# Reading a nanobody interface, one swap at a time

The target was a Cro/C1-type helix-turn-helix DNA-binding domain-containing protein from Bittarella massiliensis, and the binder was a nanobody (VHH).

Target sequence: MNAELFRCRLAELIAQKGVSEVQMSRDLGRSKGYVQSLTSGRAMPTMKVFFQICDYLRLSPAQFFDVPEEGEQAEIIRRFLATDRATLRAIDELIRRIS

Starting binder: QVQLVESGGGLVQAGDSLRLSCAASGRTFSDYDMGWFRQALGKEREFVAVIGRFFGSTYYTDSVKGRFTISRDNAKNTVYLQMNSLKPEDTAVYYCARALPNGLRRYSEEEGYDYWGQGTQVTVSS

Predicted structure:
Amino acid sequence: MNAELFRCRLAELIAQKGVSEVQMSRDLGRSKGYVQSLTSGRAMPTMKVFFQICDYLRLSPAQFFDVPEEGEQAEIIRRFLATDRATLRAIDELIRRIS
Amino acid sequence: QVQLVESGGGLVQAGDSLRLSCAASGRTFSDYDMGWFRQALGKEREFVAVIGRFFGSTYYTDSVKGRFTISRDNAKNTVYLQMNSLKPEDTAVYYCARALPNGLRRYSEEEGYDYWGQGTQVTVSS
Repeated sequence: MNAELFRCRLAELIAQKGVSEVQMSRDLGRSKGYVQSLTSGRAMPTMKVFFQICDYLRLSPAQFFDVPEEGEQAEIIRRFLATDRATLRAIDELIRRIS
Repeated sequence: QVQLVESGGGLVQAGDSLRLSCAASGRTFSDYDMGWFRQALGKEREFVAVIGRFFGSTYYTDSVKGRFTISRDNAKNTVYLQMNSLKPEDTAVYYCARALPNGLRRYSEEEGYDYWGQGTQVTVSS
């Protein structure tokens, strides 16, 4: 699961930046297929290379992995967003009282 | 406000070396990627080099790889460009730039930088 998250996140960030995988591979000083091997899931970077990728994309490691969590917290947020306006107002009032 | 001041330019011969410096005023210098761009007479400003804020990774335009080295000294709020094996085609005004912290643009795009120095002339005679 964590390897799949890295692969998907890397592909998403590359698309957001409008950079080709071949060009990114060159910029990192690697063979032209290197980044594709990461986005396809055939390889994982070393931590050193991961830090180079973070600098390349101009993100901290925390920002690289800034995606919605799965699990109870994410499910609560999804449920919250699906709730009607009157119910959301009541929940908001409750949260303010216990804060 | 942030001010960026370049120095170290001059007239040199092909094959010579120069070291450019860029002093930044203000706090939080270490929070920003820093870059060098250059503009030759009659041409658009082009990316030369960048050094990352998180891990100090460096990236260069192809024409300067292996000849130029960007570095930074966060204690002195200074970024450097060591230029070796200079060629006449390196003749340009060199600009220091501070990147926007949001990371929305590629490091090679001018639009990703919010503060610029006034530039320093580098002239390489044949």

All structures and binding effects described here were computed, and none was measured. Residues are numbered sequentially along each chain, without an antibody numbering scheme.

The site centered on target Asp55, in a helix, and target Arg58, in the following loop. The binder's CDR2 loop surrounded Asp55 with hydrogen bonds and laid aromatic side chains on the neighboring surface. Binder Asp33, in CDR1, formed a salt bridge with Arg58, while CDR3 reached target Lys17, Asp27, Tyr56 and Arg58. The starting design served as the first lead.

## 1. Gly52Asp

With Gly52Asp in place, the binder was predicted to hold the target far more loosely. Binder Gly52, in CDR2, had only grazed target Asp55, and the candidate could not be placed reliably. Repulsion between neighboring carboxylates was a plausible cause. The swap was dropped.

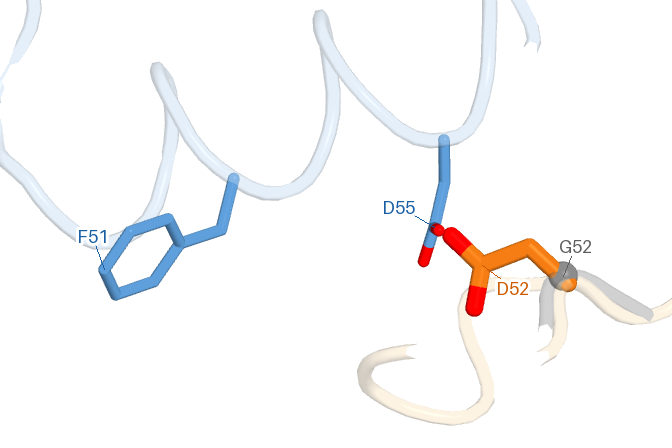
Gly52Asp laid onto the earlier pose near target Phe51 and Asp55, with the old residue gray, the new side chain orange and target residues blue. Each close-up shows one of several predicted models, with close polar atoms joined by dashes; a bond that most other predictions lack is treated as absent in the text.

## 2. Gly112Gln

Applied to the current lead, Gly112Gln disfavored predicted binding and was discarded. Binder Gly112, in CDR3, had sat just within reach of target Arg58. No dependable pose emerged, so crowding by glutamine remained only a guess.

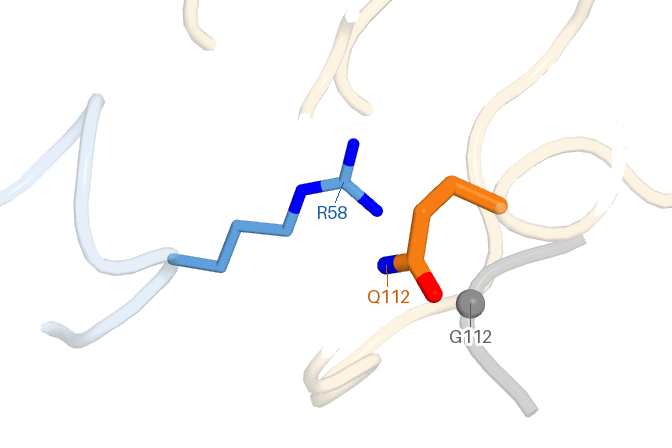
Gly112Gln beside target Arg58.

## 3. Arg106Thr

For Arg106Thr, the model expected binding to fall. Binder Arg106, in CDR3, had rested against target Lys17 and Val19 and hydrogen-bonded to the Gly18 backbone. Threonine may have been too short to reach the target, though the candidate's placement was uncertain. Arginine stayed.

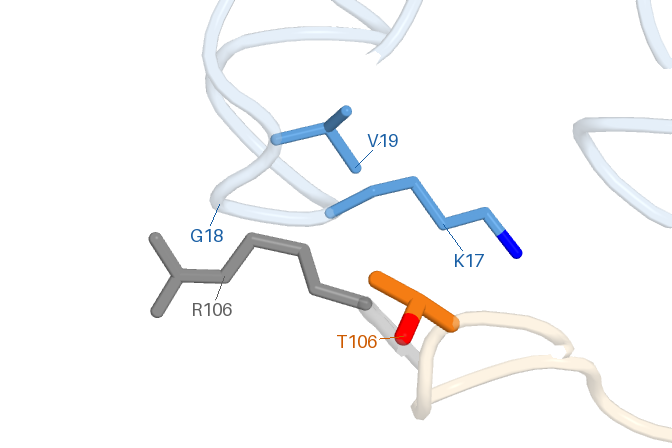
Arg106Thr with target Lys17, Gly18 and Val19.

## 4. Gly103Pro

The next swap was Gly103Pro, and the result was a looser predicted binder, which was set aside. The backbone of binder Gly103, in CDR3, had hydrogen-bonded to target Lys17. Proline lacks an amide hydrogen and restricts backbone geometry, but there was no trustworthy pose to show whether either mattered.

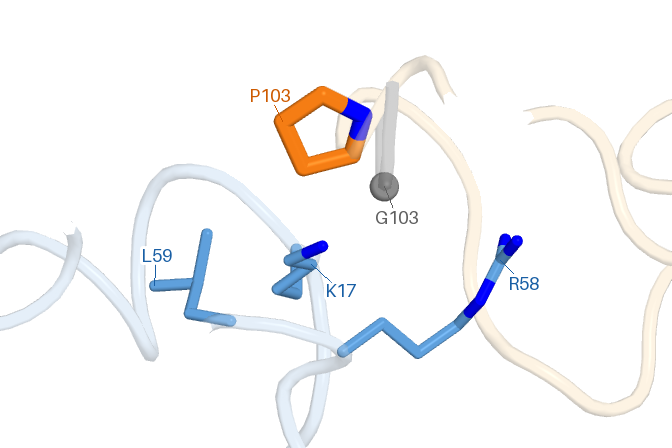
Gly103Pro laid onto the earlier pose near target Lys17, Arg58 and Leu59.

## 5. Ser57Tyr

Once Ser57Tyr was introduced, the modelled binder held the target more loosely. Binder Ser57, in CDR2, had nestled against target Asp55, hydrogen-bonding through both backbone and side chain. Tyrosine probably could not reproduce that compact arrangement, although its pose was unresolved. Serine was retained.

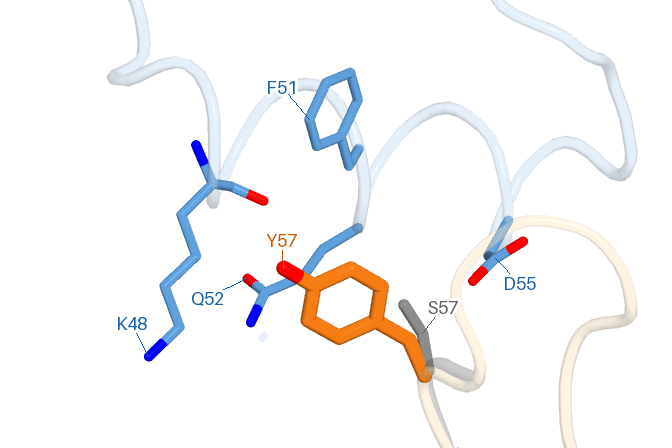
Ser57Tyr laid onto the earlier pose near target Phe51, Gln52 and Asp55.

## 6. Gly52Met

Applied to the current lead, Gly52Met favored predicted binding. Where glycine had scarcely reached target Asp55, methionine packed against both Asp55 and Arg58. Its flexible, uncharged chain seemed to fill spare room. The gain came although binder Phe54 lost its backbone hydrogen bond to Asp55 and binder Tyr59 lost its packing against target Asp27 and Leu28. This candidate became the current lead.

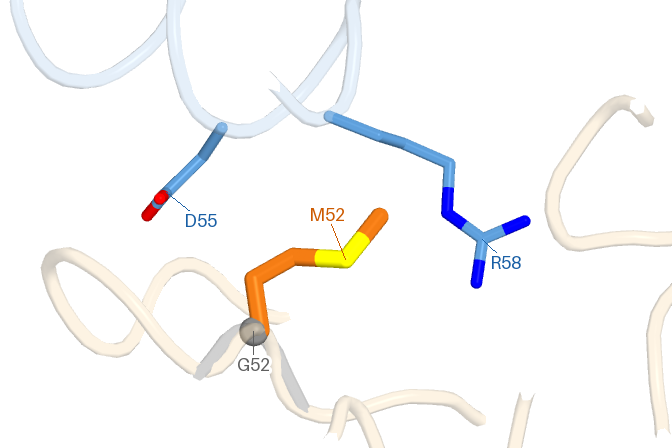
Gly52Met with target Asp55 and Arg58, the old binder laid onto the new pose.

## 7. Met52Asn

For Met52Asn, binding was expected to fall sharply, and methionine stayed. No reliable pose was found, but asparagine presumably gave up the packing against target Asp55 and Arg58. Since neutral asparagine and charged aspartate both fared badly, short polar side chains appeared unsuitable here regardless of charge.

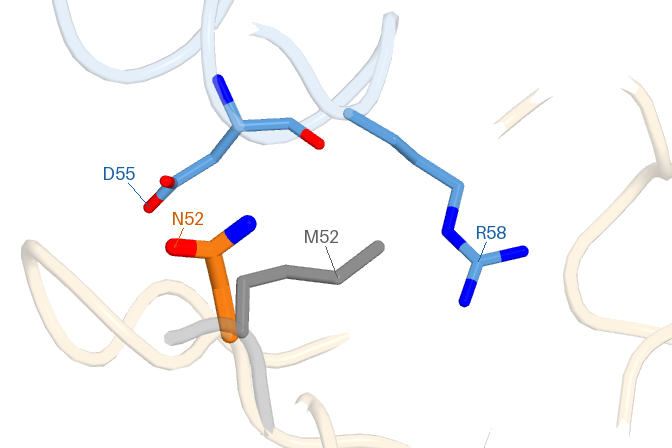
Met52Asn laid onto the earlier pose near target Asp55 and Arg58.

## 8. Arg53Tyr

Arg53Tyr was evaluated next and gave a far looser predicted binder, so it was dropped. Binder Arg53, in CDR2, had lain close to target Arg58, and removing a like charge might have seemed helpful. The candidate had no convincing placement, and the contacts did not explain the loss.

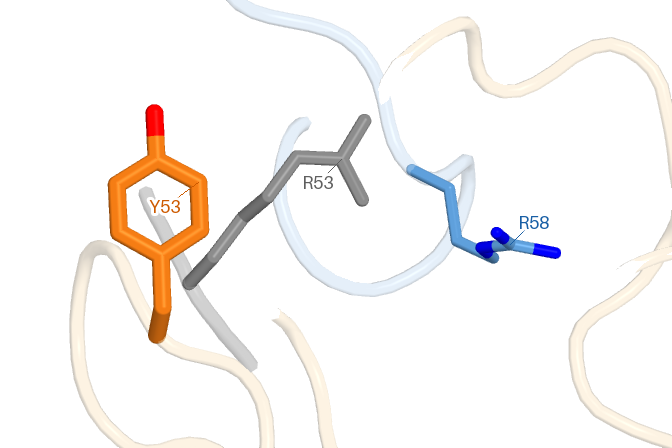
Arg53Tyr beside target Arg58.

## 9. Gly103Leu

With Gly103Leu in place, computed binding weakened. Leucine packed against target Leu59, but the backbone hydrogen bond to target Lys17 disappeared. Together with the proline result, this suggested that the loop relied on glycine's small size or conformational freedom. Glycine was kept.

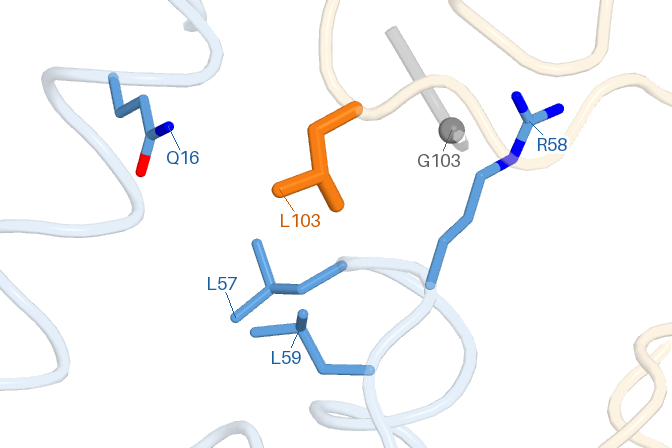
Gly103Leu near target Gln16, Arg58 and Leu59, the old binder laid onto the new pose.

## 10. Arg105Gly

Made in the current lead, Arg105Gly disfavored modelled binding and was discarded. This CDR3 position kept its backbone hydrogen bond to target Arg58, so the contacts offered no explanation. Glycine may have made the loop too mobile.

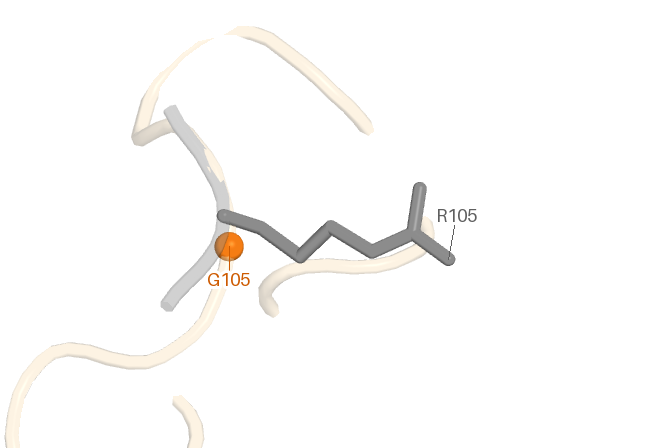
Arg105Gly, the old binder laid onto the new pose, with no target residue close enough to draw.

## 11. Tyr59Trp

For Tyr59Trp, the model expected binding to rise. Binder Tyr59, in CDR2, had hydrogen-bonded to the target Gln52 backbone and leaned on Tyr56. Tryptophan bonded instead to the target Asp27 backbone and packed across Asp27, Asp55 and Tyr56, its larger ring apparently spanning this surface better.

Elsewhere, binder Arg106 gained packing against target Gln23, as did binder Tyr107 against Asp27, while binder Arg105 lost its backbone bond to target Arg58. Trp59 joined Met52 in the current lead.

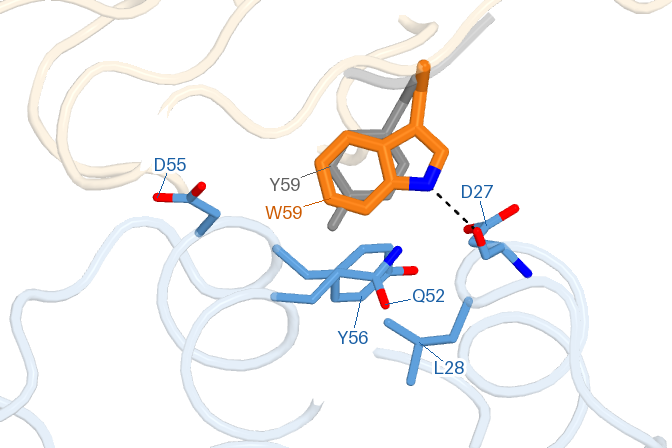
Tyr59Trp among target Asp27, Gln52, Asp55 and Tyr56.

## 12. Tyr107Ala

The candidate carrying Tyr107Ala was predicted to be a much looser binder than the current lead. Binder Tyr107, in CDR3, had hydrogen-bonded to target Asp27 and packed against Asp27 and Tyr56, whereas alanine merely brushed target Arg58. Added contacts from binder Met52 and Arg105 to Arg58 apparently could not replace the ring and hydroxyl. Tyrosine stayed.

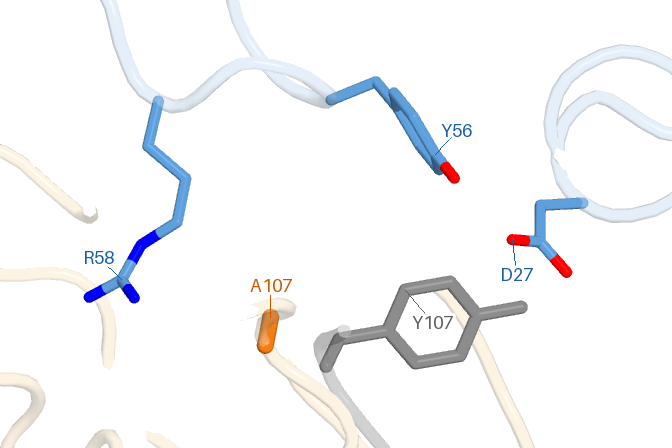
Tyr107Ala with target Asp27, Tyr56 and Arg58.

## 13. Phe55Tyr

Once Phe55Tyr was introduced, predicted binding loosened. This CDR2 residue kept its contacts with target Phe51 and Asp55 but lost Cys54 and Pro61, suggesting that the hydroxyl fitted poorly in a largely nonpolar patch. Binder Tyr107 also lost its hold on target Asp27, and binder Arg106 its packing against Gln23, although binder Leu100 and Arg105 gained backbone bonds to target Arg58. The swap was dropped.

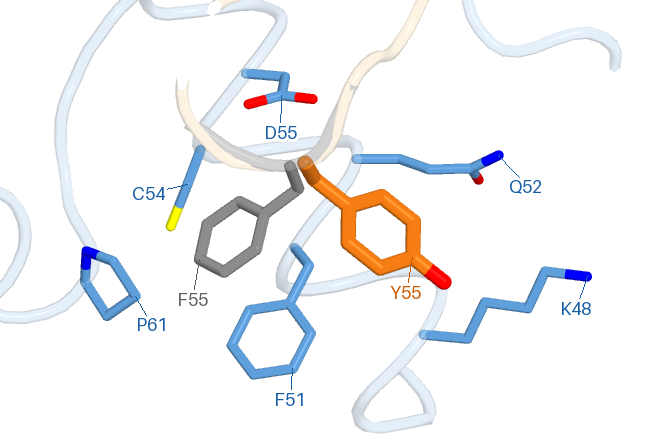
Phe55Tyr among target Phe51, Cys54, Asp55 and Pro61.

## 14. Leu104Ile

Applied to the current lead, Leu104Ile was about neutral for predicted binding. Binder Leu104, in CDR3, had skimmed target Lys17, and isoleucine touched Gln16 and Lys17 just as lightly. Moving a branch point seemed to matter little with so little contact. The lead was unchanged.

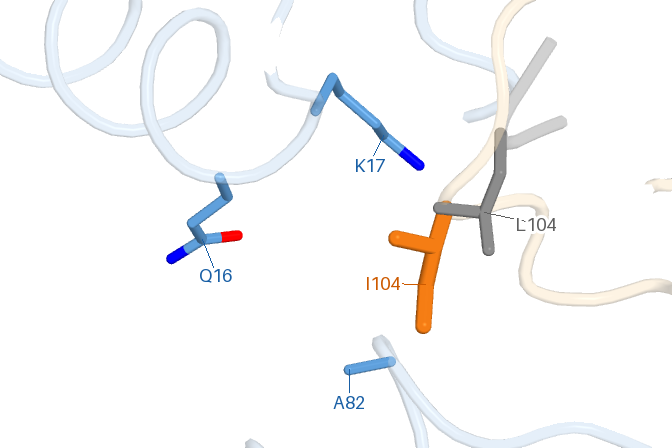
Leu104Ile near target Gln16, Lys17 and Ala82.

## 15. Ala99Asn

For Ala99Asn, binding was expected to fall steeply, and alanine was kept. Binder Ala99, near the base of CDR3, had made only marginal contact with target Arg58. A larger polar residue may have disturbed the loop, but without a reliable pose the cause stayed open.

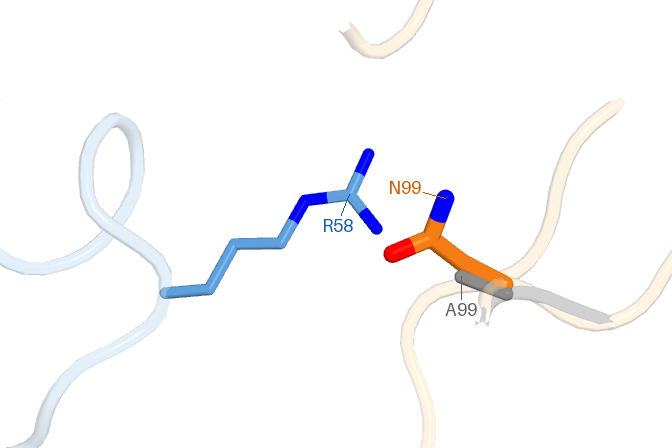
Ala99Asn laid onto the earlier pose beside target Arg58.

## 16. Arg106His

Evaluating Arg106His gave a tighter predicted binder than the current lead. By now, binder Arg106 packed against target Gln23 and formed a salt bridge with Asp27. Histidine replaced these with a hydrogen bond to Asp27, and binder Arg105 regained its backbone bond to target Arg58.

The compact ring may have let the loop settle while offering more reach than threonine, though threonine was tried in an earlier lead with different contacts. His106 was carried forward.

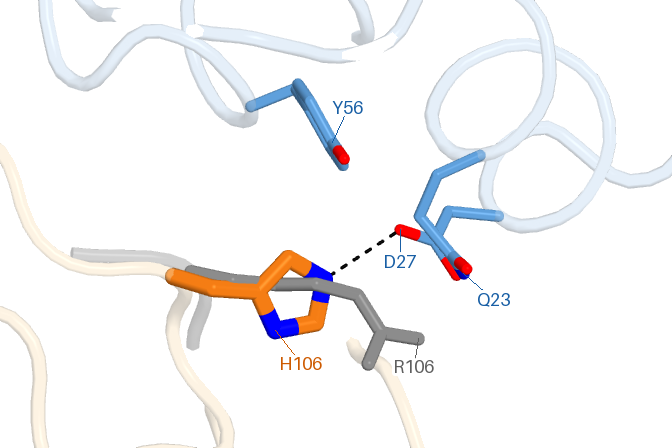
Arg106His with target Gln23, Asp27 and Tyr56.

## 17. Leu104Asp

With Leu104Asp in place, the binder was predicted to hold the target about as before. Like leucine, aspartate only grazed target Lys17, and it formed no salt bridge despite the opposite charge. The position again appeared tolerant, and leucine stayed.

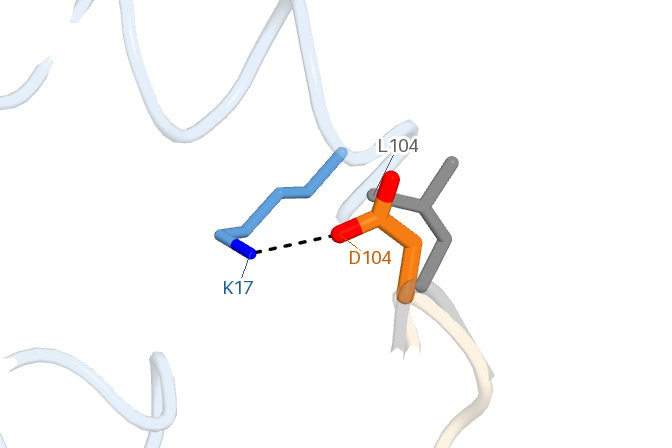
Leu104Asp beside target Lys17.

## The resulting design and what the target wanted

The best design was Gly52Met+Tyr59Trp+Arg106His. It was predicted to bind far better than the start, and its interface was modelled with confidence.

Final binder: QVQLVESGGGLVQAGDSLRLSCAASGRTFSDYDMGWFRQALGKEREFVAVIMRFFGSTWYTDSVKGRFTISRDNAKNTVYLQMNSLKPEDTAVYYCARALPNGLRHYSEEEGYDYWGQGTQVTVSS

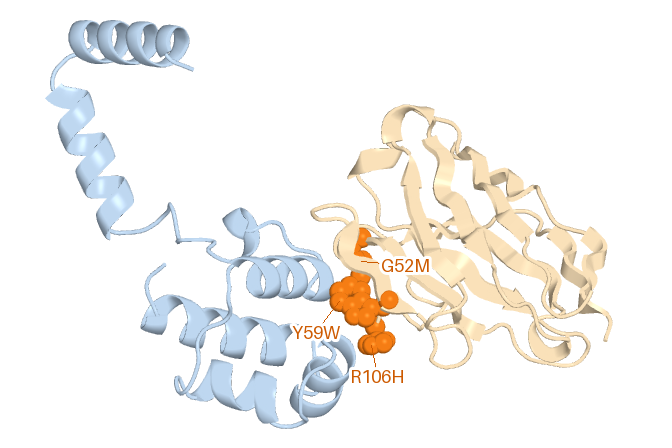
The whole final complex, with the target pale blue, the binder pale orange and the side chains from Gly52Met+Tyr59Trp+Arg106His as orange spheres.

The predictions favored a binder that surrounded target Asp55 with backbone hydrogen bonds from binder positions 55 to 57, a small hydroxyl at 57 and a flexible, nonpolar methionine at 52. They favored phenylalanine at binder 55 against target Phe51, Cys54 and Pro61. Around target Asp27 and Tyr56, they favored rings able to hydrogen-bond: binder Trp59, His106 and Tyr107. Binder Asp33 paired with target Arg58, and binder Phe54 covered target Leu59 and Ser60, but neither was varied.

Within the binder, the predictions disfavored short polar residues at 52, tyrosine at 53, 55 or 57, and the larger replacements tried for Ala99, Gly103 and Gly112. They also disfavored cutting positions 105, 106 or 107 down to small residues. Position 104 tolerated both a hydrophobic and an acidic replacement, with no clear predicted gain from either.